# Fitting a nanobody to an archaeal Lrp/AsnC regulator

An aspartate on a β-strand lay at the heart of this site on an archaeal Lrp/AsnC family transcriptional regulator, with a partly hydrophobic helical surface and an acidic loop nearby. All structures and outcomes described here were computed from a structural model, so they are plausible but unmeasured.

Target sequence: MGQVFGGFITAVIGLKVDTGHIDNIARLLRESPNVEDLFLVTGDLDLILKVKFLNYKDLKEFILEKVGKLEGIQDTSTMIVVAPYKERGVMLSEK

Starting nanobody: EVQLVESGGGLVQPGGSLRLSCAASGFFFDIYSMSWVRQAPGKGLEWIGRINFKGNAYYNPSLKSLVTISRDNSKNTLYLQMNSLRAEDTATYYCARSSSVRPDDIDGLDIWGQGTTVTVSS

Predicted structure:
């Protein structure tokens, strides 16, 4: 079940992508209204996204049907945000 | 509660086949990559293989001809099919959920089952 305040499930998704597909994948994903942040990063991942969805069904469809169908996606790593303590410089949760 | 529970282990003769199952609960199974790892008596952990969210499987090259990993997302179940079993395949077999994108990254496995024991003996 999503959070009542704001009505969102927030996830942080890491993507491993084929070299040469990074810019095209980023261009396509940046247009999604559910993608709040998108970064090209160093390390074992290539792209990191923060996304927000009203329910888990829509998050699952985004991962499986949008991300999973893009040419060049090797794998994903998804972390569901349990509590947002601070976002975009704003303190949010007392937990 | 997040759980992984393996089953299907037991005694099998050399040359035999066995299918292990791993039942997942408490998380969104179908968006995660899943792995199988084994530990022979007195040995360290050995990565067997991984199946990603799209259903593509990656295998330890030394085991590739002996194993097949599959998943049934409608049943939240991961499978390991093993064929042509040998005495050296005697081990405890674990399923695990991956938090990393590297196929053979045992350190990136964040949720583990209790394991199921396979004994290959004549």
């Amino acid at each position: 079940m999503g959070q009542v305040f704001g009505g969102f499930i927030t996830a942080v998704i890491g993507l491993k992508v084929d070299t040469g597909h990074i810019d095209n994948i980023a261009r396509l994903l940046r247009e999604s209204p559910n993608v709040e942040d998108l970064f090209l990063v160093t390390g074992d991942l290539d792209l990191i996204l923060k996304v927000k969805f009203l329910n888990y069904k829509d998050l699952k469809e985004f991962i499986l049907e949008k991300v999973g169908k893009l040419e060049g996606i090797q794998d994903t790593s998804t972390m569901i945000v349990v509590a947002p303590y601070k976002e975009r410089g704003v303190m949010l949760s007392e937990k | 509660e997040v759980q992984l529970v393996e089953s299907g282990g037991g005694l099998v003769q050399p040359g035999g086949s066995l299918r292990l199952s791993c039942a997942a609960s408490g998380f969104f199974f179908d968006i995660y990559s899943m792995s199988w790892v084994r530990q022979a008596p007195g040995k360290g952990l050995e990565w067997i293989g991984r199946i990603n969210f799209k259903g593509n499987a990656y295998y330890n090259p030394s085991l590739k001809s002996l194993v097949t990993i599959s998943r049934d997302n409608s049943k939240n179940t991961l499978y390991l099919q093993m064929n042509s079993l040998r005495a050296e395949d005697t081990a405890t077999y674990y399923c695990a959920r991956s938090s990393s994108v590297r196929p053979d990254d045992i350190d990136g496995l964040d949720i583990w089952g209790q394991g199921t024991t396979v004994t290959v003996s004549s």

Numbering is sequential along each chain, not an antibody scheme, and residues belong to the nanobody unless assigned to the target.

That aspartate, target D75, formed a salt bridge with R50 and a hydrogen bond with S33. In CDR1, F28, D30 and I31 covered the helical surface. In CDR2, F53 lay between helix and strand, while N52 and K54 bonded to target backbone. CDR3 followed the strand and reached target D44 through R102. Each variant was built on the current lead, initially this design, and compared with it.

## The helical surface and neighboring strand

Y32F/N52L/F53I was predicted to be harmful. Y32 and N52 had hydrogen-bonded to the backbone of target T78 and Q74, respectively, and F53 had nestled among target I63, G68, I73, D75 and T76. The variant could not be placed reliably, perhaps because it lost polar groups and a broad aromatic ring together.

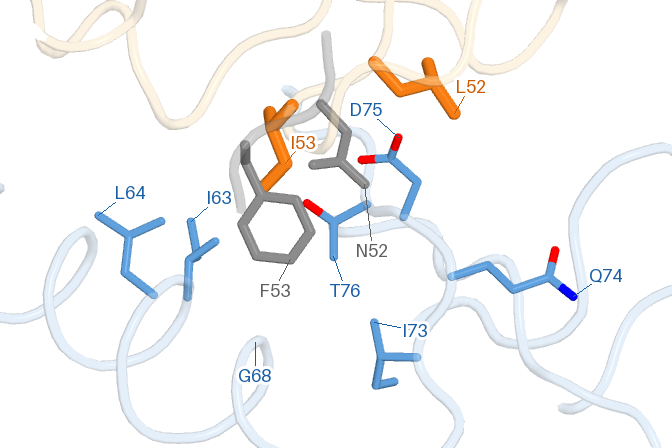
F53I and N52L near target I63, I73, Q74 and D75, with old side chains gray, new ones orange and target residues blue. Here and below, any dashes link polar atoms that lie close in one sampled model; some don't hold up in repeat predictions, and the text doesn't count them.

F28R/I31T/S33Y was predicted to weaken binding. F28 had rested against target Y56, and I31 against target K60, I63, L64 and T78. The new arrangement was uncertain, but both positions became more polar, and tyrosine may have been too bulky where serine had bonded to target D75.

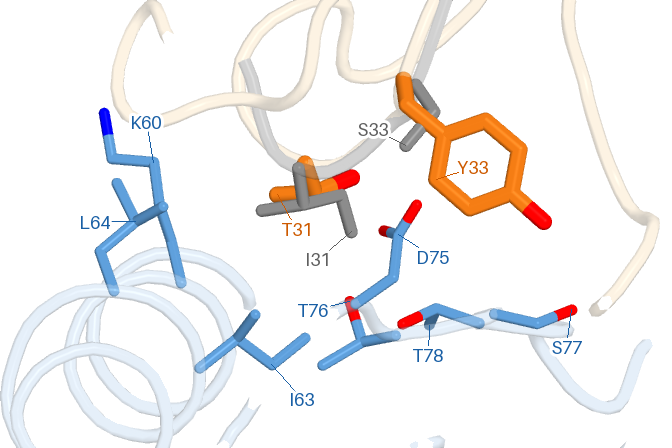
I31T and S33Y laid onto the lead's pose, near target I63, L64, D75 and T78.

For F53P/K54I/S99F, the prediction was deleterious. No dependable binding geometry emerged. Proline removed the aromatic ring and may have distorted CDR2, while isoleucine lacked the amine suited to bonding with the backbone of target G68 and I73. The effect of replacing S99, beside target S77, could not be separated from these.

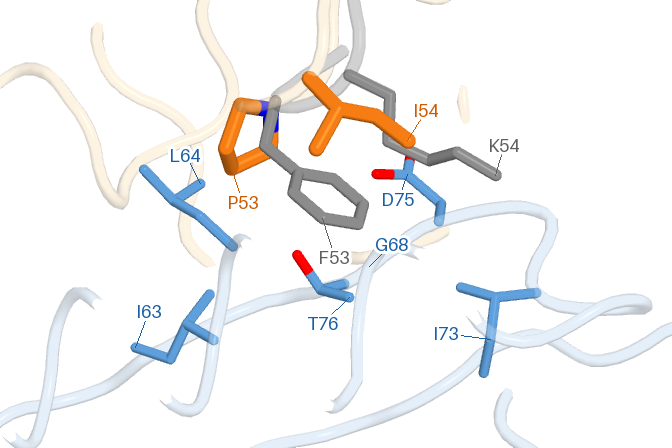
F53P and K54I near target I63, G68 and I73.

F28L alone was predicted to be beneficial, and it became the current lead. Leucine lay against target Y56 just as phenylalanine had, so this contact did not need an aromatic partner. The smaller side chain may have fitted more comfortably, although the contacts did not show why.

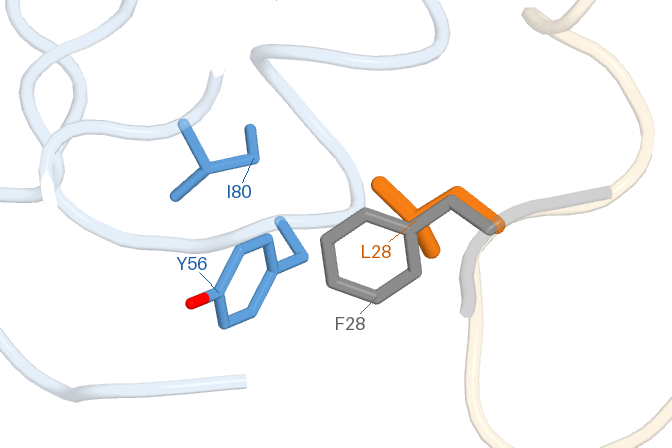
F28L beside target Y56 and I80.

## The strand, its margins and the acidic loop

N56R was predicted to be neutral and was not kept. Neither side chain at this CDR2 position made lasting contact with the target, so the added charge probably had no partner.

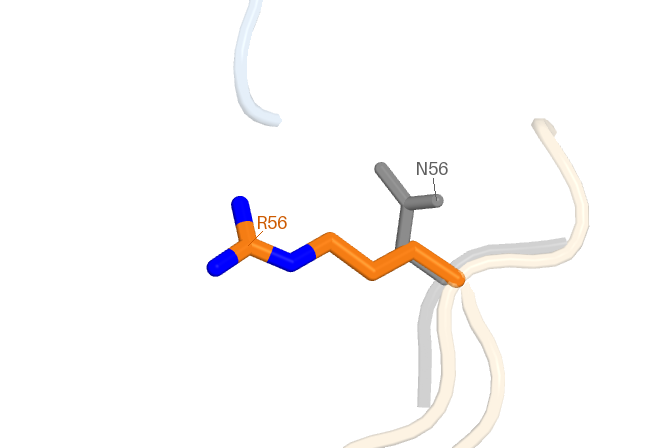
N56R, with no target residue close enough to be drawn.

Y32F/R50L/V101E was predicted to be severely harmful. In the lead, Y32 only grazed target T78 and I80, but R50 paired with target D75, and V101 sat against target L45, T76 and S77. The variant had no convincing placement. Removing a positive charge and adding a negative one near target D44 and D75 plausibly worked against it.

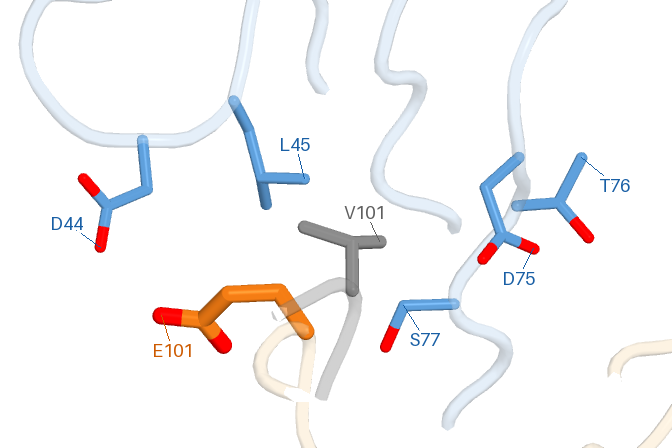
V101E near target D44, L45 and D75.

N52K/K54Y/R102A was predicted to weaken binding greatly. It replaced the CDR2 residues that bonded to the backbone of target G68, I73 and Q74, and removed the charge that paired with target D44. Any of these changes could explain why its position on the target was unresolved.

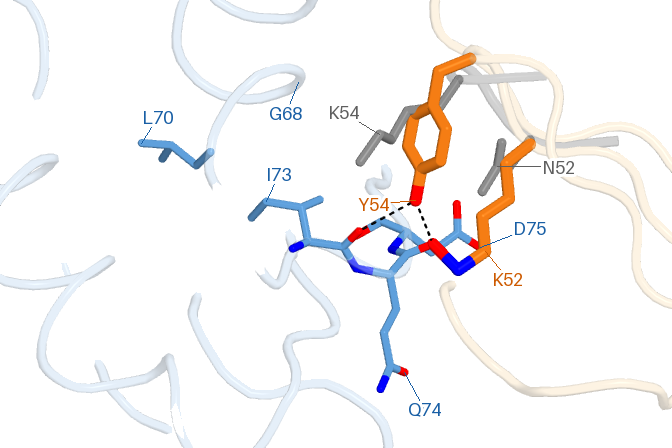
K54Y and N52K near target G68, I73, Q74 and D75.

The pair Y32T/S99Y was predicted to be deleterious. Threonine lost the light contact of Y32 with target T78 and I80. Y99 kept the hydrogen bond to target S77, which used the nanobody's backbone. Elsewhere, L28 gained contact with target K60, and V101 exchanged target T76 and S77 for D44. Shortening residue 32 may have been costly, but it was not tested alone.

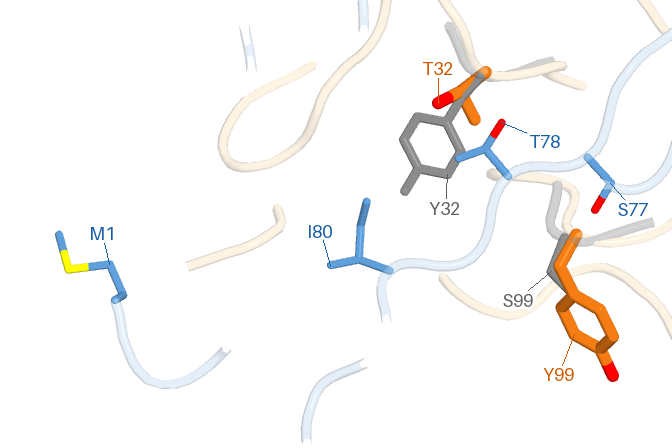
S99Y and Y32T near target S77, T78 and I80.

With L28D/S33D/Y58Q, the prediction was strongly harmful. The complex could not be modelled with confidence. Aspartate replaced a hydrophobic partner of target Y56, and the aspartate at position 33 probably repelled target D75. Y58 had only brushed target Q74.

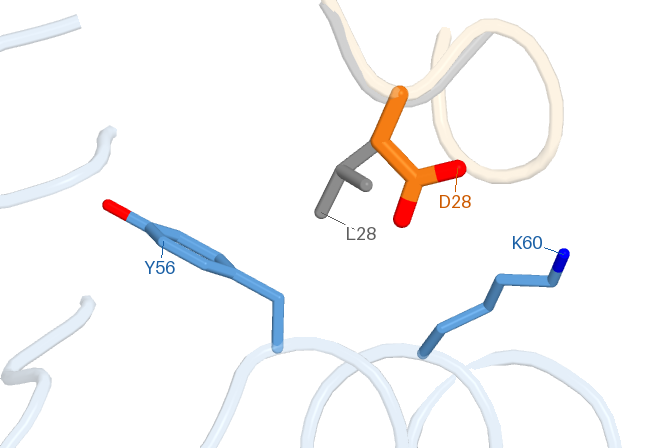
L28D laid onto the lead's pose, near target Y56 and K60.

Y32F/N52S was predicted to weaken binding. Although chemically modest, these substitutions left the binding geometry uncertain. Serine may have been too short to reach the backbone of target Q74 and lean on target D75 as asparagine had, though the missing hydroxyl of Y32 could also have mattered.

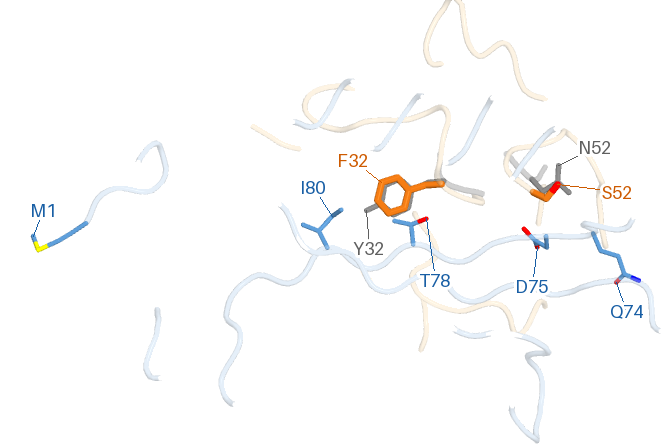
N52S and Y32F near target Q74, D75 and T78.

## The salt bridges and their surroundings

D30E/S33G/N56K was predicted to be helpful, and all three substitutions joined F28L in the current lead. E30 preserved the salt bridge to target K60 and the contact with target L64. G33 gave up the hydrogen bond to target D75, which was evidently dispensable here, and K56 remained unengaged. Glutamate's longer reach may have eased the charge pairing, but no substitution could be credited individually.

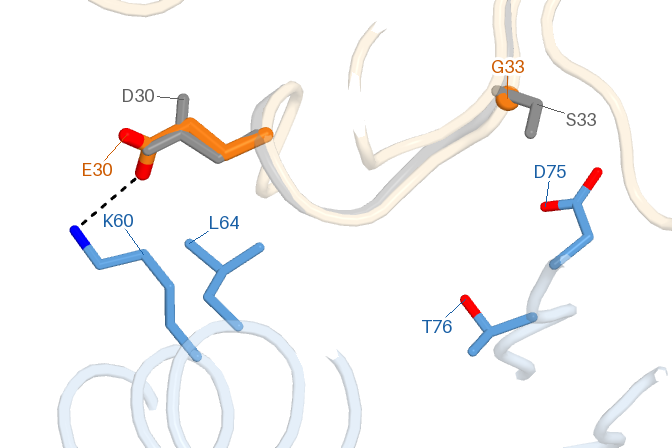
D30E and S33G near target K60, L64 and D75.

Y32R/R50E/R102W was predicted to be highly deleterious. R50 and R102 had paired with target D75 and D44, respectively. The first charge was now reversed and the second removed, while residue 32 gained a charge near target T78 and I80. Poorer charge matching probably contributed to the lack of a credible complex.

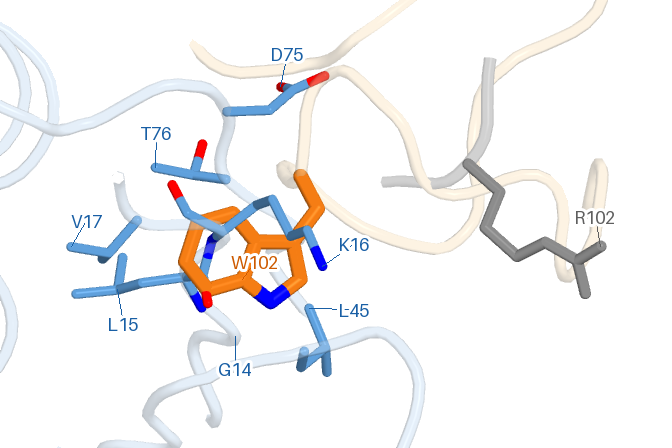
R102W laid onto the lead's pose, near target K16, L45 and D75.

Much weaker binding was predicted for E30Y/F53M/K54H. Its orientation on the target remained unsettled. Tyrosine could not supply the salt bridge to target K60, methionine lacked the flat face of F53, and histidine may have fallen short of the backbone of target G68 and I73.

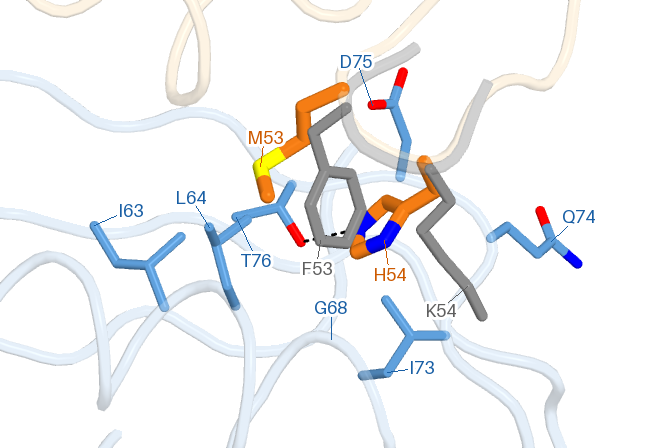
F53M and K54H near target I63, G68 and I73.

## The strand contacts and the CDR1 face

Y58S/S99L was predicted to strengthen binding, and both substitutions entered the current lead. S58 lost a glancing contact with target Q74, while L99 kept its backbone hydrogen bond to target S77. V101 exchanged target T76 and S77 for D44, but the same shift had accompanied the deleterious Y32T/S99Y. The contacts therefore did not explain the gain.

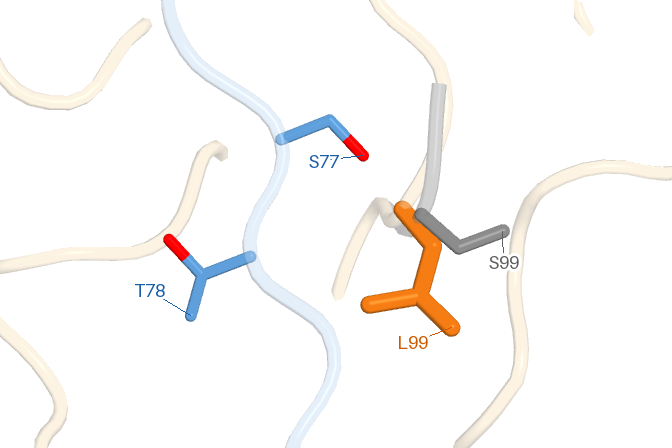
S99L beside target S77 and T78.

E30D/N52T/S58Y was predicted to be harmful. D30 retained the salt bridge to target K60, and Y58 made no persistent contact. T52 still touched target D75 but lost the hydrogen bond to the backbone of target Q74. That loss was a likely cause, although the other two substitutions also undid parts of earlier beneficial variants.

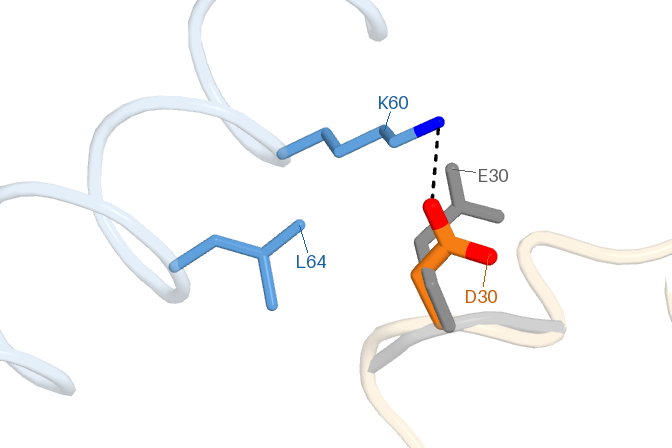
E30D beside target K60 and L64.

For E30Y/Y32W/R50I, the predicted effect was severely deleterious. The variant lacked the charges that had paired with target K60 and D75, and it put a larger ring where Y32 had met target T78. With no trustworthy placement, lost salt bridges and crowding both remained possible explanations.

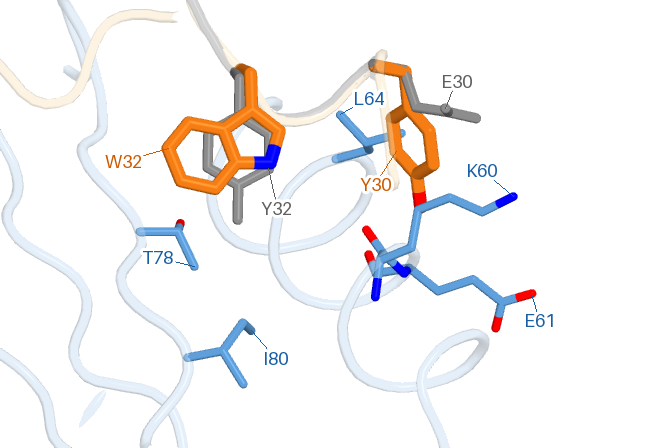
E30Y and Y32W laid onto the lead's pose, near target K60, L64 and T78.

L28M/E30L/I31L was predicted to weaken binding sharply. The original residues had covered target Y56, K60, I63, L64 and T78, and their replacements found no well-defined fit. Hydrophobicity alone seemed insufficient: L30 could not form a salt bridge with target K60, and L31 branched differently from isoleucine.

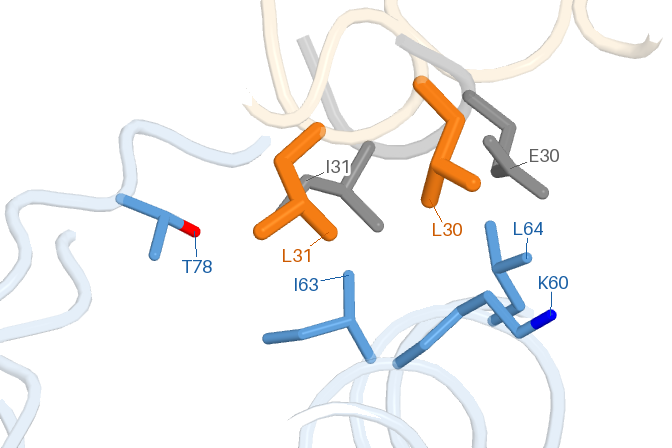
I31L and E30L near target K60, I63, L64 and T78.

G33A/A57I/S58D was predicted to be beneficial and became the current lead. None of these positions held a steady contact with the target before or after. An indirect effect on the shape of CDR1 or CDR2 was possible, since alanine and isoleucine restrict the backbone more than the residues they replaced.

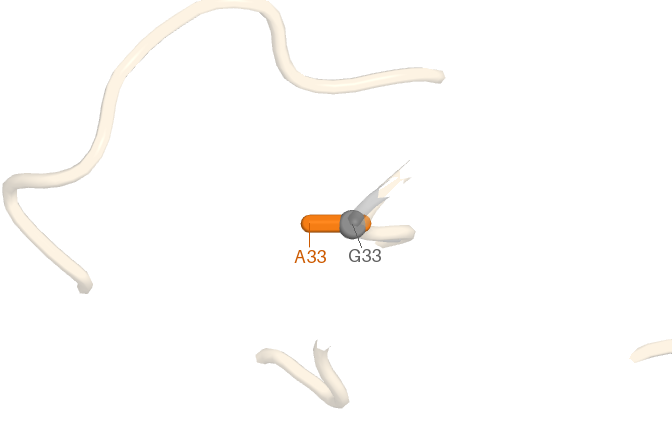
G33A, with no target residue close enough to be drawn.

## The interface as a whole

The best design carried F28L/D30E/S33A/N56K/A57I/Y58D/S99L and was predicted to be a large improvement on the start, with a confidently modelled interface.

Final nanobody: EVQLVESGGGLVQPGGSLRLSCAASGFLFEIYAMSWVRQAPGKGLEWIGRINFKGKIDYNPSLKSLVTISRDNSKNTLYLQMNSLRAEDTATYYCARSLSVRPDDIDGLDIWGQGTTVTVSS

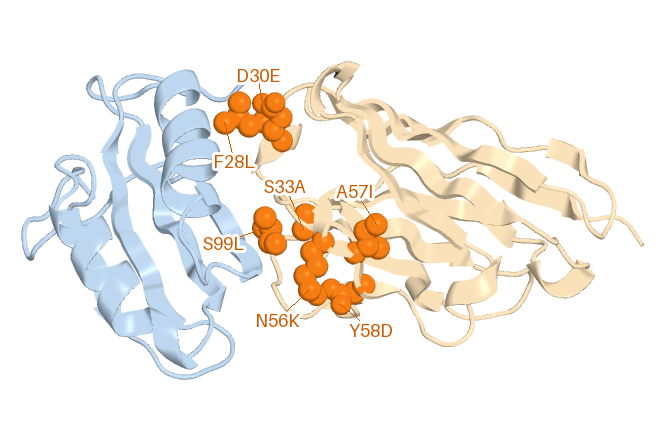
The final complex, with the target pale blue, the nanobody pale orange and side chains that differ from the start as orange spheres.

On the helical surface, the predictions favored leucine at position 28 against target Y56, an acidic residue at 30 against target K60, and isoleucine at 31 against target I63 and L64. Toward the strand, they favored keeping Y32 beside target T78, the aromatic F53 between helix and strand, and N52 and K54 as hydrogen-bond partners for target backbone. Arginines at 50 and 102 matched target D75 and D44, with the small hydrophobic V101 beside target L45. Position 99 bonded to target S77 through its backbone, leaving room to vary its side chain.

Most of these preferences were inferred from grouped substitutions. Taken together, the predictions favored refining peripheral positions such as 56 to 58 while preserving the central contacts. They argued against removing the salt bridges, making the hydrophobic CDR1 contacts polar, or pointing acidic side chains at the target's aspartates.